Researcher: The target is an archaeal DUF424 family protein: MDNILIRVHESYRWVVAVCDTDVFGRKLVDSGVGSRQSAVEGQEGESRRVLDVSGDFFKGEEFNEIEARGEIVRCANEDATFNFVGKDSVELAKELGIVKDEGVMEIEGVPVALVLL

The starting minibinder is: GKFPPKRAEMVDEYGYLGTAVIDQDDDGNVHLILNYKNKVLDKKMTLDEYNEYFSDPEAAKEFLKRLSKEYPDFDLDEDFIDAVVELN

Folding the sequences together gives this model.
């Protein structure tokens, strides 16, 4: 696993942003082609999902796999919420038991998981 | 004692992900913690203020609209506001 970025936003209940280093800097937009979640709109009015991975929210420190496991567990013990973005970040969250397969969505083929514990 | 944390998550009509947590601290104050469009806001209020603002859906909507104007980096969508109101 390449290094991942972790940023802890210290509110009363922490919000932790975790993303793959090769995903940082991207803006992910689901085109919604074939997505007719509302029967009201066709291709031109398609439902979009947007995740901006380029801003300060995901701008964290680099952690190797061992360090990342420790930091994520530390944050989970504080009952943090998480935003996981990227194949490595989401897989690590699944290995730690924080995310299940049904909690994973994809935007532009990039796995994304929100965790509220 | 404290009430248990209240949580909501949503995807707005434009596809933006959002989460809200209402959580009471050890002093009895209430935190509204919003994560939306890559911003985080922790609005602390007294328990009395929380009960007043969330006494009915329209009061809660008015409060959240004012909060959005107070923190202009939080461009709150009405769908997200409605989700936060429904936490009660």
């Amino acid at each position: 696993m390449d290094n991942i970025l972790i940023r802890v936003h210290e509110s009363y209940r922490w919000v932790v942003a975790v993303c793959d280093t090769d995903v940082f800097g991207r803006k992910l937009v689901d085109s919604g082609v074939g997505s007719r979640q509302s029967a009201v709109e066709g291709q031109e009015g398609e439902s979009r999902r947007v995740l901006d991975v380029s801003g300060d929210f995901f701008k964290g420190e680099e952690f190797n796999e061992i360090e990342a496991r420790g930091e994520i567990v530390r944050c989970a013990n504080e009952d943090a919420t998480f935003n996981f973005v990227g194949k490595d970040s989401v897989e690590l969250a699944k290995e730690l038991g924080i995310v299940k397969d049904e909690g994973v969505m994809e935007i532009e083929g990039v796995p994304v998981a929100l965790v509220l514990l | 004692g404290k009430f248990p944390p209240k949580r909501a998550e949503m995807v707005d009509e434009y596809g933006y992900l959002g989460t809200a947590v209402i959580d009471q601290d050890d002093d009895g104050n209430v935190h509204l913690i919003l994560n939306y469009k890559n911003k985080v806001l922790d609005k602390k209020m007294t328990l009395d203020e929380y009960n007043e603002y969330f006494s009915d859906p329209e009061a809660a909507k008015e409060f959240l609209k004012r909060l959005s104007k107070e923190y202009p980096d939080f461009d709150l969508d009405e769908d997200f506001i409605d989700a936060v109101v429904e936490l009660n």

Modeller: All outcomes here are predicted from computed target–binder structures, with nothing measured.

Researcher: What happens with R7Y and H31F in the binder's strands?

Modeller: That candidate ranks far lower, with no reliable placement on the target. R7 originally rests against target L116 and L117, and H31 against target Y12. Removing a positive charge near target R13 apparently cannot offset what is lost.

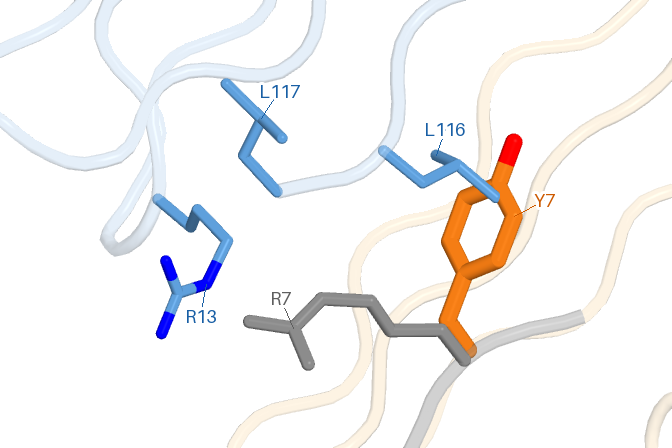
R7Y overlaid on the earlier pose near target R13, L116 and L117, with the old side chain gray, the new orange and target residues blue. Here and below, any dashes link polar atoms that lie close in one sampled model; a bond that most other predictions lack is treated as absent in the text.

Researcher: And N35Q with V40Q?

Modeller: They are expected to hurt. N35 hydrogen-bonds to target N83, while V40 meets target H9, V15 and F57. Polar glutamine may suit that largely hydrophobic patch less than valine, though the new contacts are uncertain.

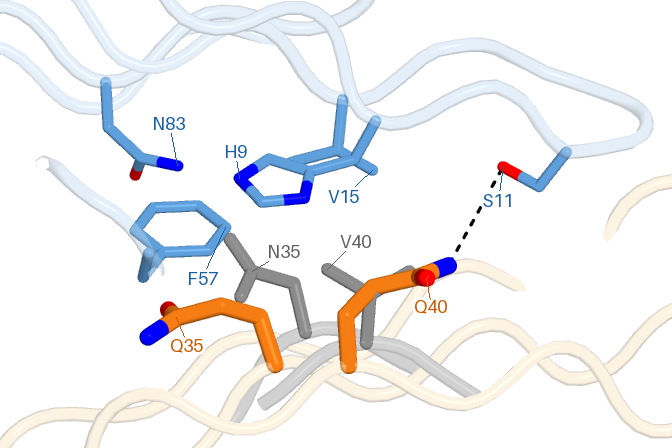
V40Q and N35Q near target H9, V15, F57 and N83.

Researcher: How about Y14W, G15E, L17H and D25R?

Modeller: This is predicted to bind far worse, and its pose is unresolved. G15 pairs backbones with target V50, and L17 touches target M105 and L114. Glutamate might crowd the pairing, and histidine makes a greasy contact more polar.

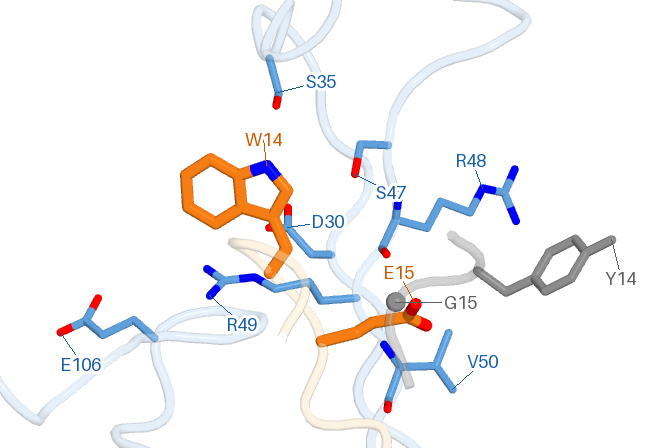
Y14W and G15E overlaid on the earlier pose near target R48, R49 and V50.

Researcher: What do Y16V, T19I, V21W and D26M do?

Modeller: They are expected to reduce affinity sharply. Y16, T19 and V21 lie against target V50, L116 and R13, respectively. Tryptophan could be too bulky there, but no dependable pose confirms it.

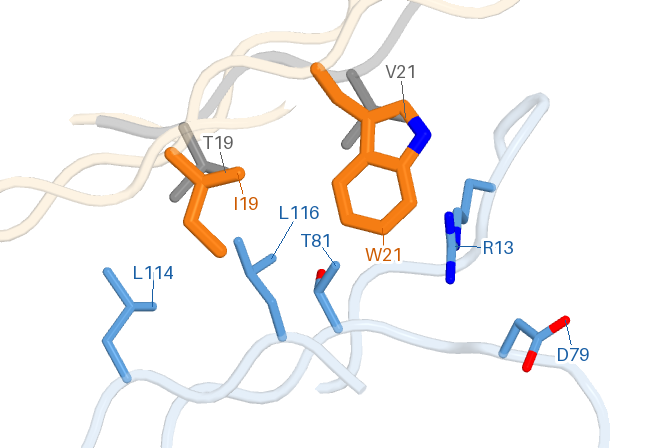
V21W and T19I near target R13, D79 and L116.

Researcher: And N35H with D42Q?

Modeller: The pair ranks lower, with unclear new contacts. D42, on the fourth strand, hydrogen-bonds to the backbone of target Y12. Reshaping these side chains may disturb that bond or N35's bond to target N83.

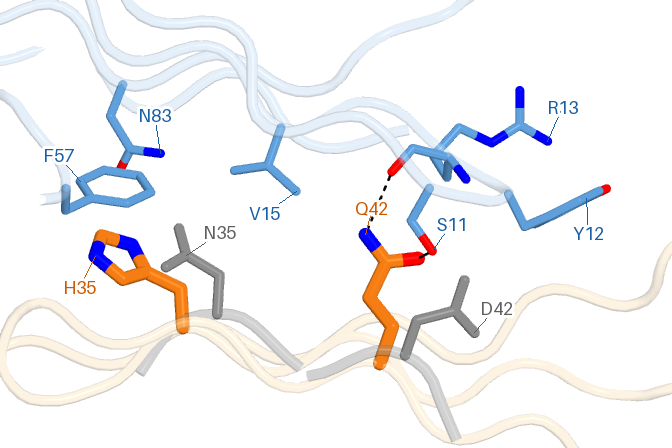
N35H and D42Q near target Y12, F57 and N83.

Researcher: What about Y16M, V21Y and N38K?

Modeller: They are predicted to diminish binding greatly, leaving the placement uncertain. Loop residue N38 bonds to the backbone of target D52 and touches target F57. Lysine may be too long to substitute.

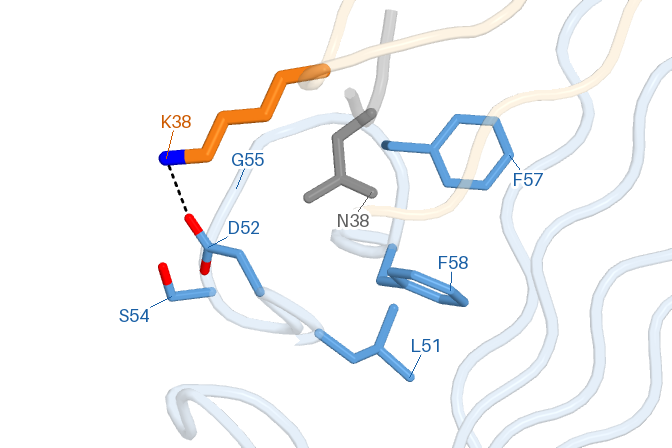
N38K near target D52, G55 and F57.

Researcher: How do G15V, D23F and D25M fare?

Modeller: They rank far lower, without a trustworthy pose. Both aspartates, on the second strand, contact target Y12. D23 also forms a salt bridge with target R13, which phenylalanine cannot supply.

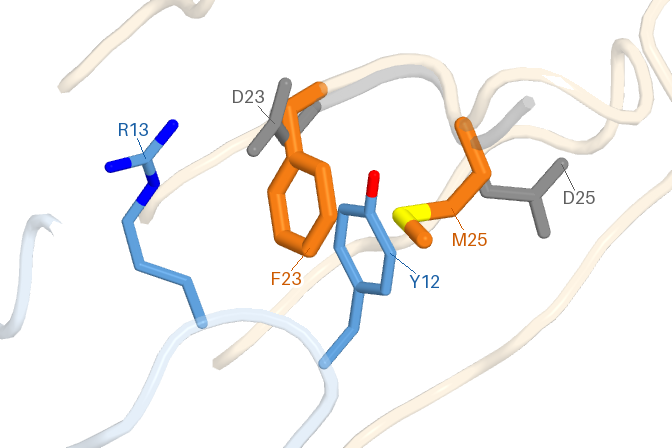
D23F and D25M overlaid on the earlier pose near target Y12 and R13.

Researcher: And D23F with N38F and D42M?

Modeller: That is expected to hurt badly. Hydrophobic groups replace the polar partners of target R13, D52 and Y12. Losing those bonds is a plausible cause, although the new arrangement is unknown.

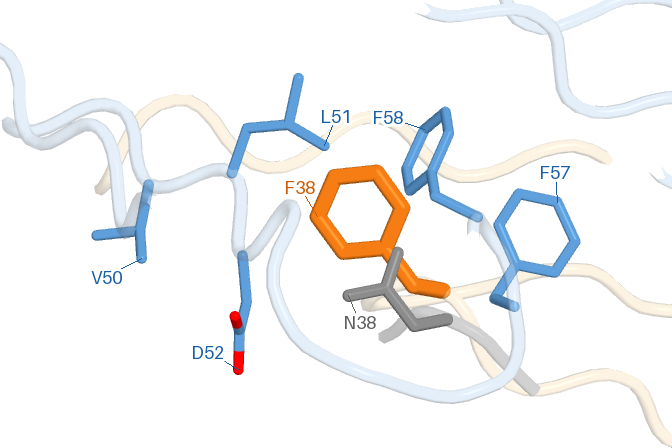
N38F overlaid on the earlier pose near target D52 and F57.

Researcher: What if N38K accompanies V40Y?

Modeller: The candidate is predicted to bind much worse. Both original residues touch target F57, so larger ones might crowd it. The model is too uncertain to show this.

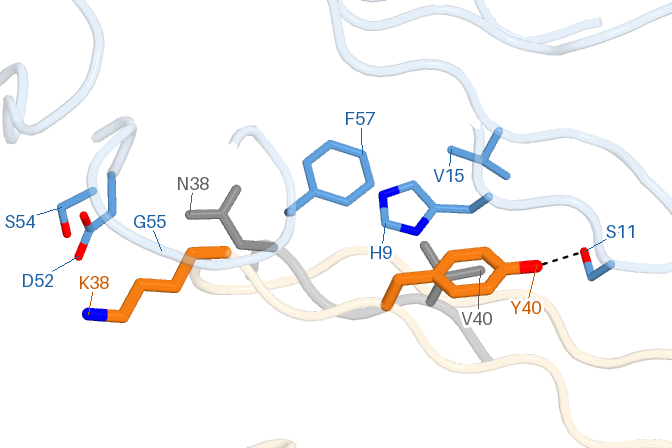
V40Y and N38K near target H9, D52 and F57.

Researcher: And P5D, T19I and D42Y?

Modeller: They rank far lower and give no settled pose. Loop residue P5 only grazes target R13, whereas D42 engages target S11 and Y12. Tyrosine may fit poorly there, but any of the changes could be responsible.

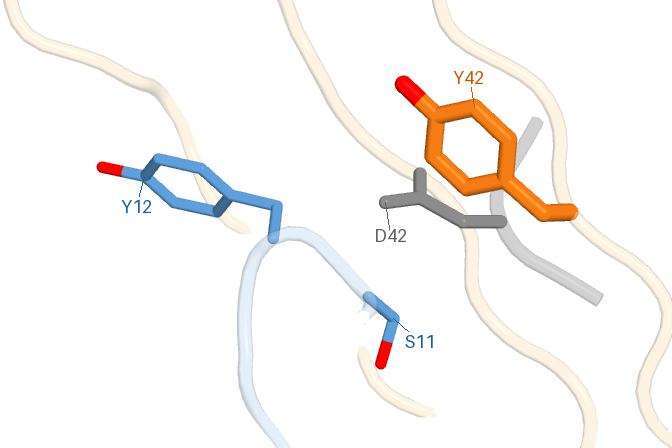
D42Y overlaid on the earlier pose near target S11 and Y12.

Researcher: What comes of E9Q, D23S and D42N?

Modeller: Neutralizing these acids is expected to reduce affinity. E9 originally contacts target L116. The new contacts are unresolved, but serine cannot keep the salt bridge to target R13.

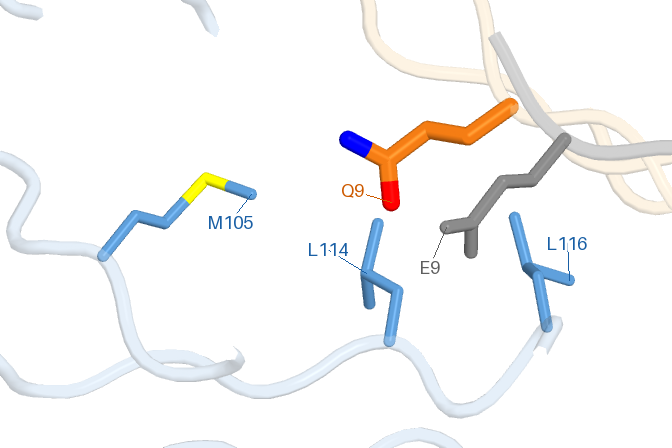
E9Q near target M105, L114 and L116.

Researcher: How about D23Y and V40E?

Modeller: They are predicted to diminish binding severely, with no reliable pose. The same bridge loses its acid, and a charge beside target V15 and F57 would probably be costly to bury.

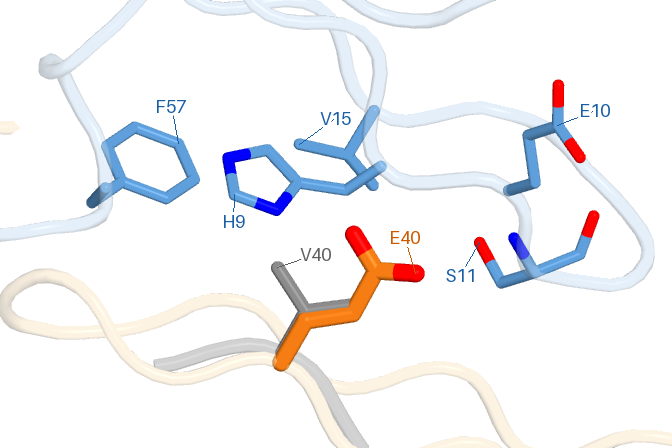
V40E overlaid on the earlier pose near target H9, V15 and F57.

Researcher: And H31R with I33W, on the third strand?

Modeller: This ranks far lower, so the starting design remains the current lead. Both original residues touch target Y12, and I33 also meets target R13. Added bulk and positive charge may be unwelcome there, though the placement is uncertain.

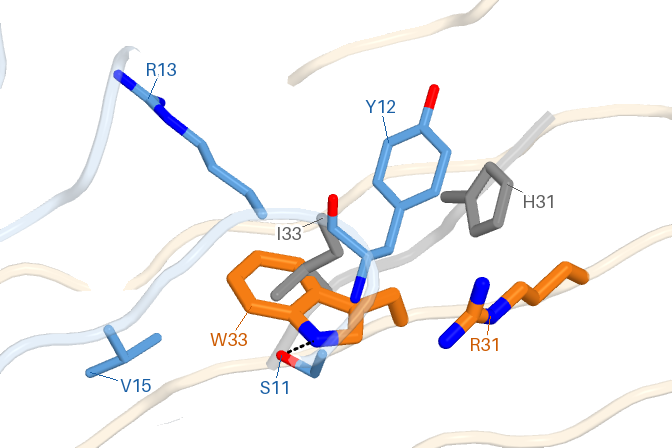
I33W and H31R near target S11, Y12 and R13.

Researcher: What about V11I and L17I?

Modeller: They are predicted to bind better, and this becomes the current lead. I11 packs against target R49, which valine only brushed. I17 shifts from target M105 and L114 to target R49 and V50, pairing backbones with the latter. Y14 gains a backbone bond to target R48. The extended pairing may outweigh N35's lost contacts with target V15 and N83.

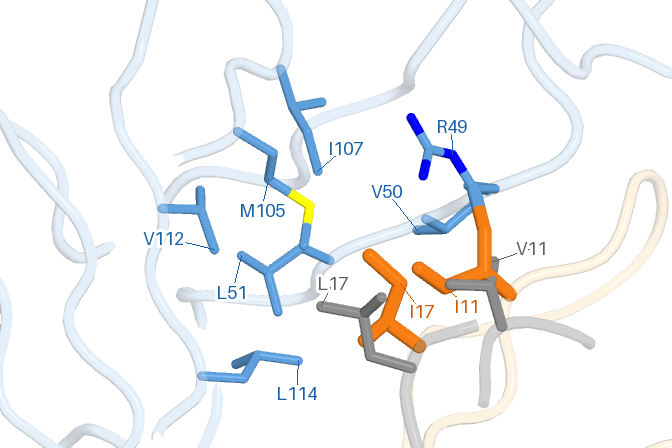
L17I and V11I near target R49, V50, M105 and L114.

Researcher: From there, what do A8F, M10F, Y14E and D23E do?

Modeller: They are expected to help and are carried forward. E23 keeps the bridge to target R13, E14 retains a backbone hydrogen bond to target R48, and Y16 gains a hydrogen bond to target K27. The phenylalanines make little or no target contact. No change can be credited alone.

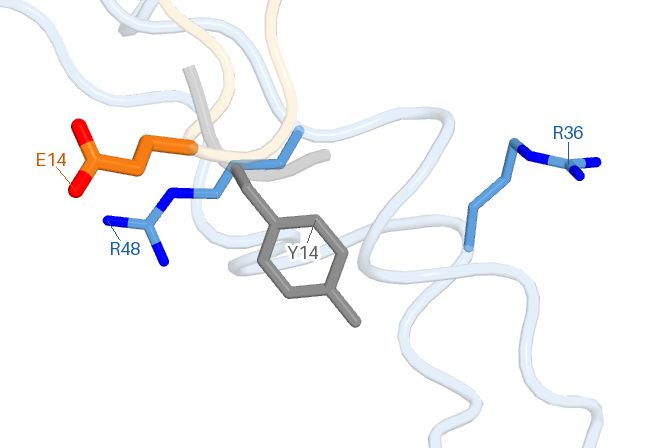
Y14E near target R36 and R48.

Researcher: And E23D with N35Q?

Modeller: The pair ranks lower, so the current lead stays. D23 still bridges to target R13. Q35 touches target V15 and F57 but lacks the bond to target N83, which N35 makes in some models. I17 loses its backbone bond to target V50, which may contribute.

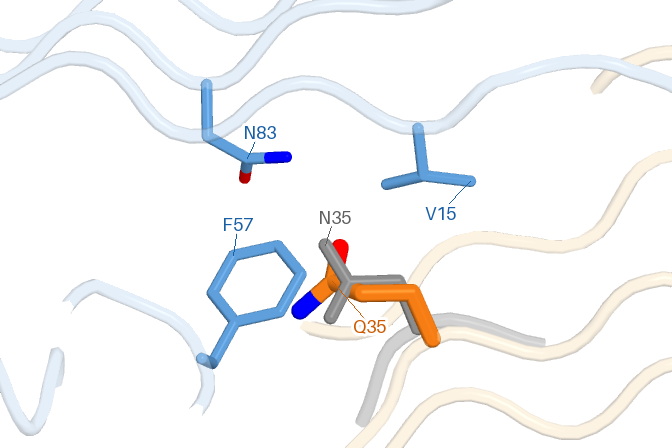
N35Q near target V15, F57 and N83.

Researcher: What happens with E9A and A60S?

Modeller: They are expected to enhance affinity, and both are kept. E9 touches target L114 in the current lead, while alanine hardly reaches it. Helix position 60 has no steady target contact either way. R7 and V21 gain packing against target R13, but other contacts disappear, so the reason is unclear.

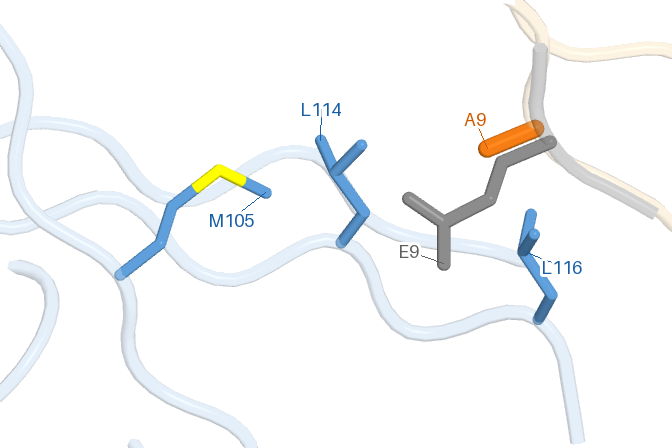
E9A near target M105, L114 and L116.

Researcher: And P4R, N35Q and D56N?

Modeller: These are predicted to boost binding and are kept. Q35 holds the contacts with target V15 and F57 and now bonds to target N83, while R7 gains a bond to the backbone of target D79. Binder loop positions 4 and 56 make no consistent target contact. Since N35Q also appears in lower-ranked candidates, its value may depend on the surrounding sequence.

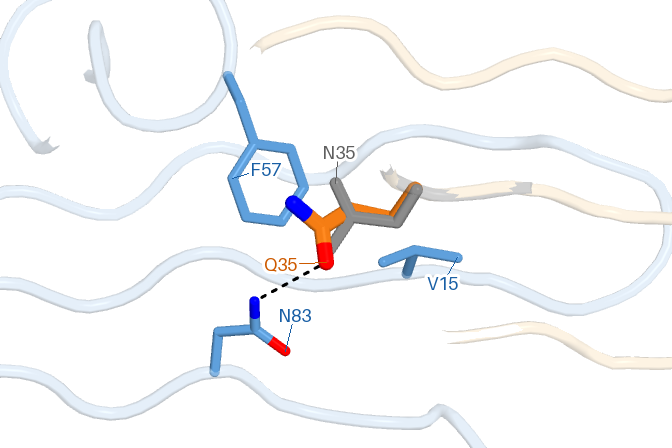
N35Q beside target V15, F57 and N83.

Researcher: Which design is best overall?

Modeller: That last candidate, which ranks far higher than the start: GKFRPKRFAFIDEEGYIGTAVIEQDDDGNVHLILQYKNKVLDKKMTLDEYNEYFSNPEASKEFLKRLSKEYPDFDLDEDFIDAVVELN

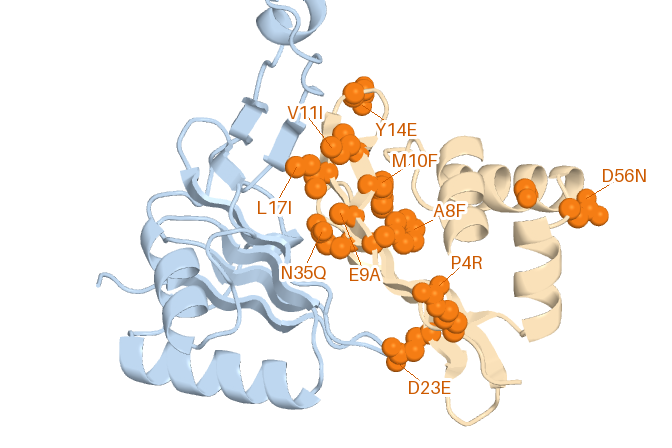
The final complex, with the target pale blue, the binder pale orange and side chains that differ from the start as orange spheres.

Researcher: What does this target want from a binder?

Modeller: The predictions favor backbone pairing with target V50 through G15 and I17, with I11 against target R49 and Y16 against target K27 and V50. They favor an acid at binder position 23 for target R13, with V21, D25, H31, I33 and D42 surrounding the target's S11–R13 loop. Target F57 suits a compact hydrophobic residue at 40, while amides at 35 and 38 reach target N83 and D52. R7 bridges to target D79 and, with T19, contacts target L116.

They disfavor replacing G15, removing the acids at 23 or 42, adding bulk at 21, 33 or 38, and putting large or polar residues at 40. These changes all come in combinations, so each individual preference is an inference.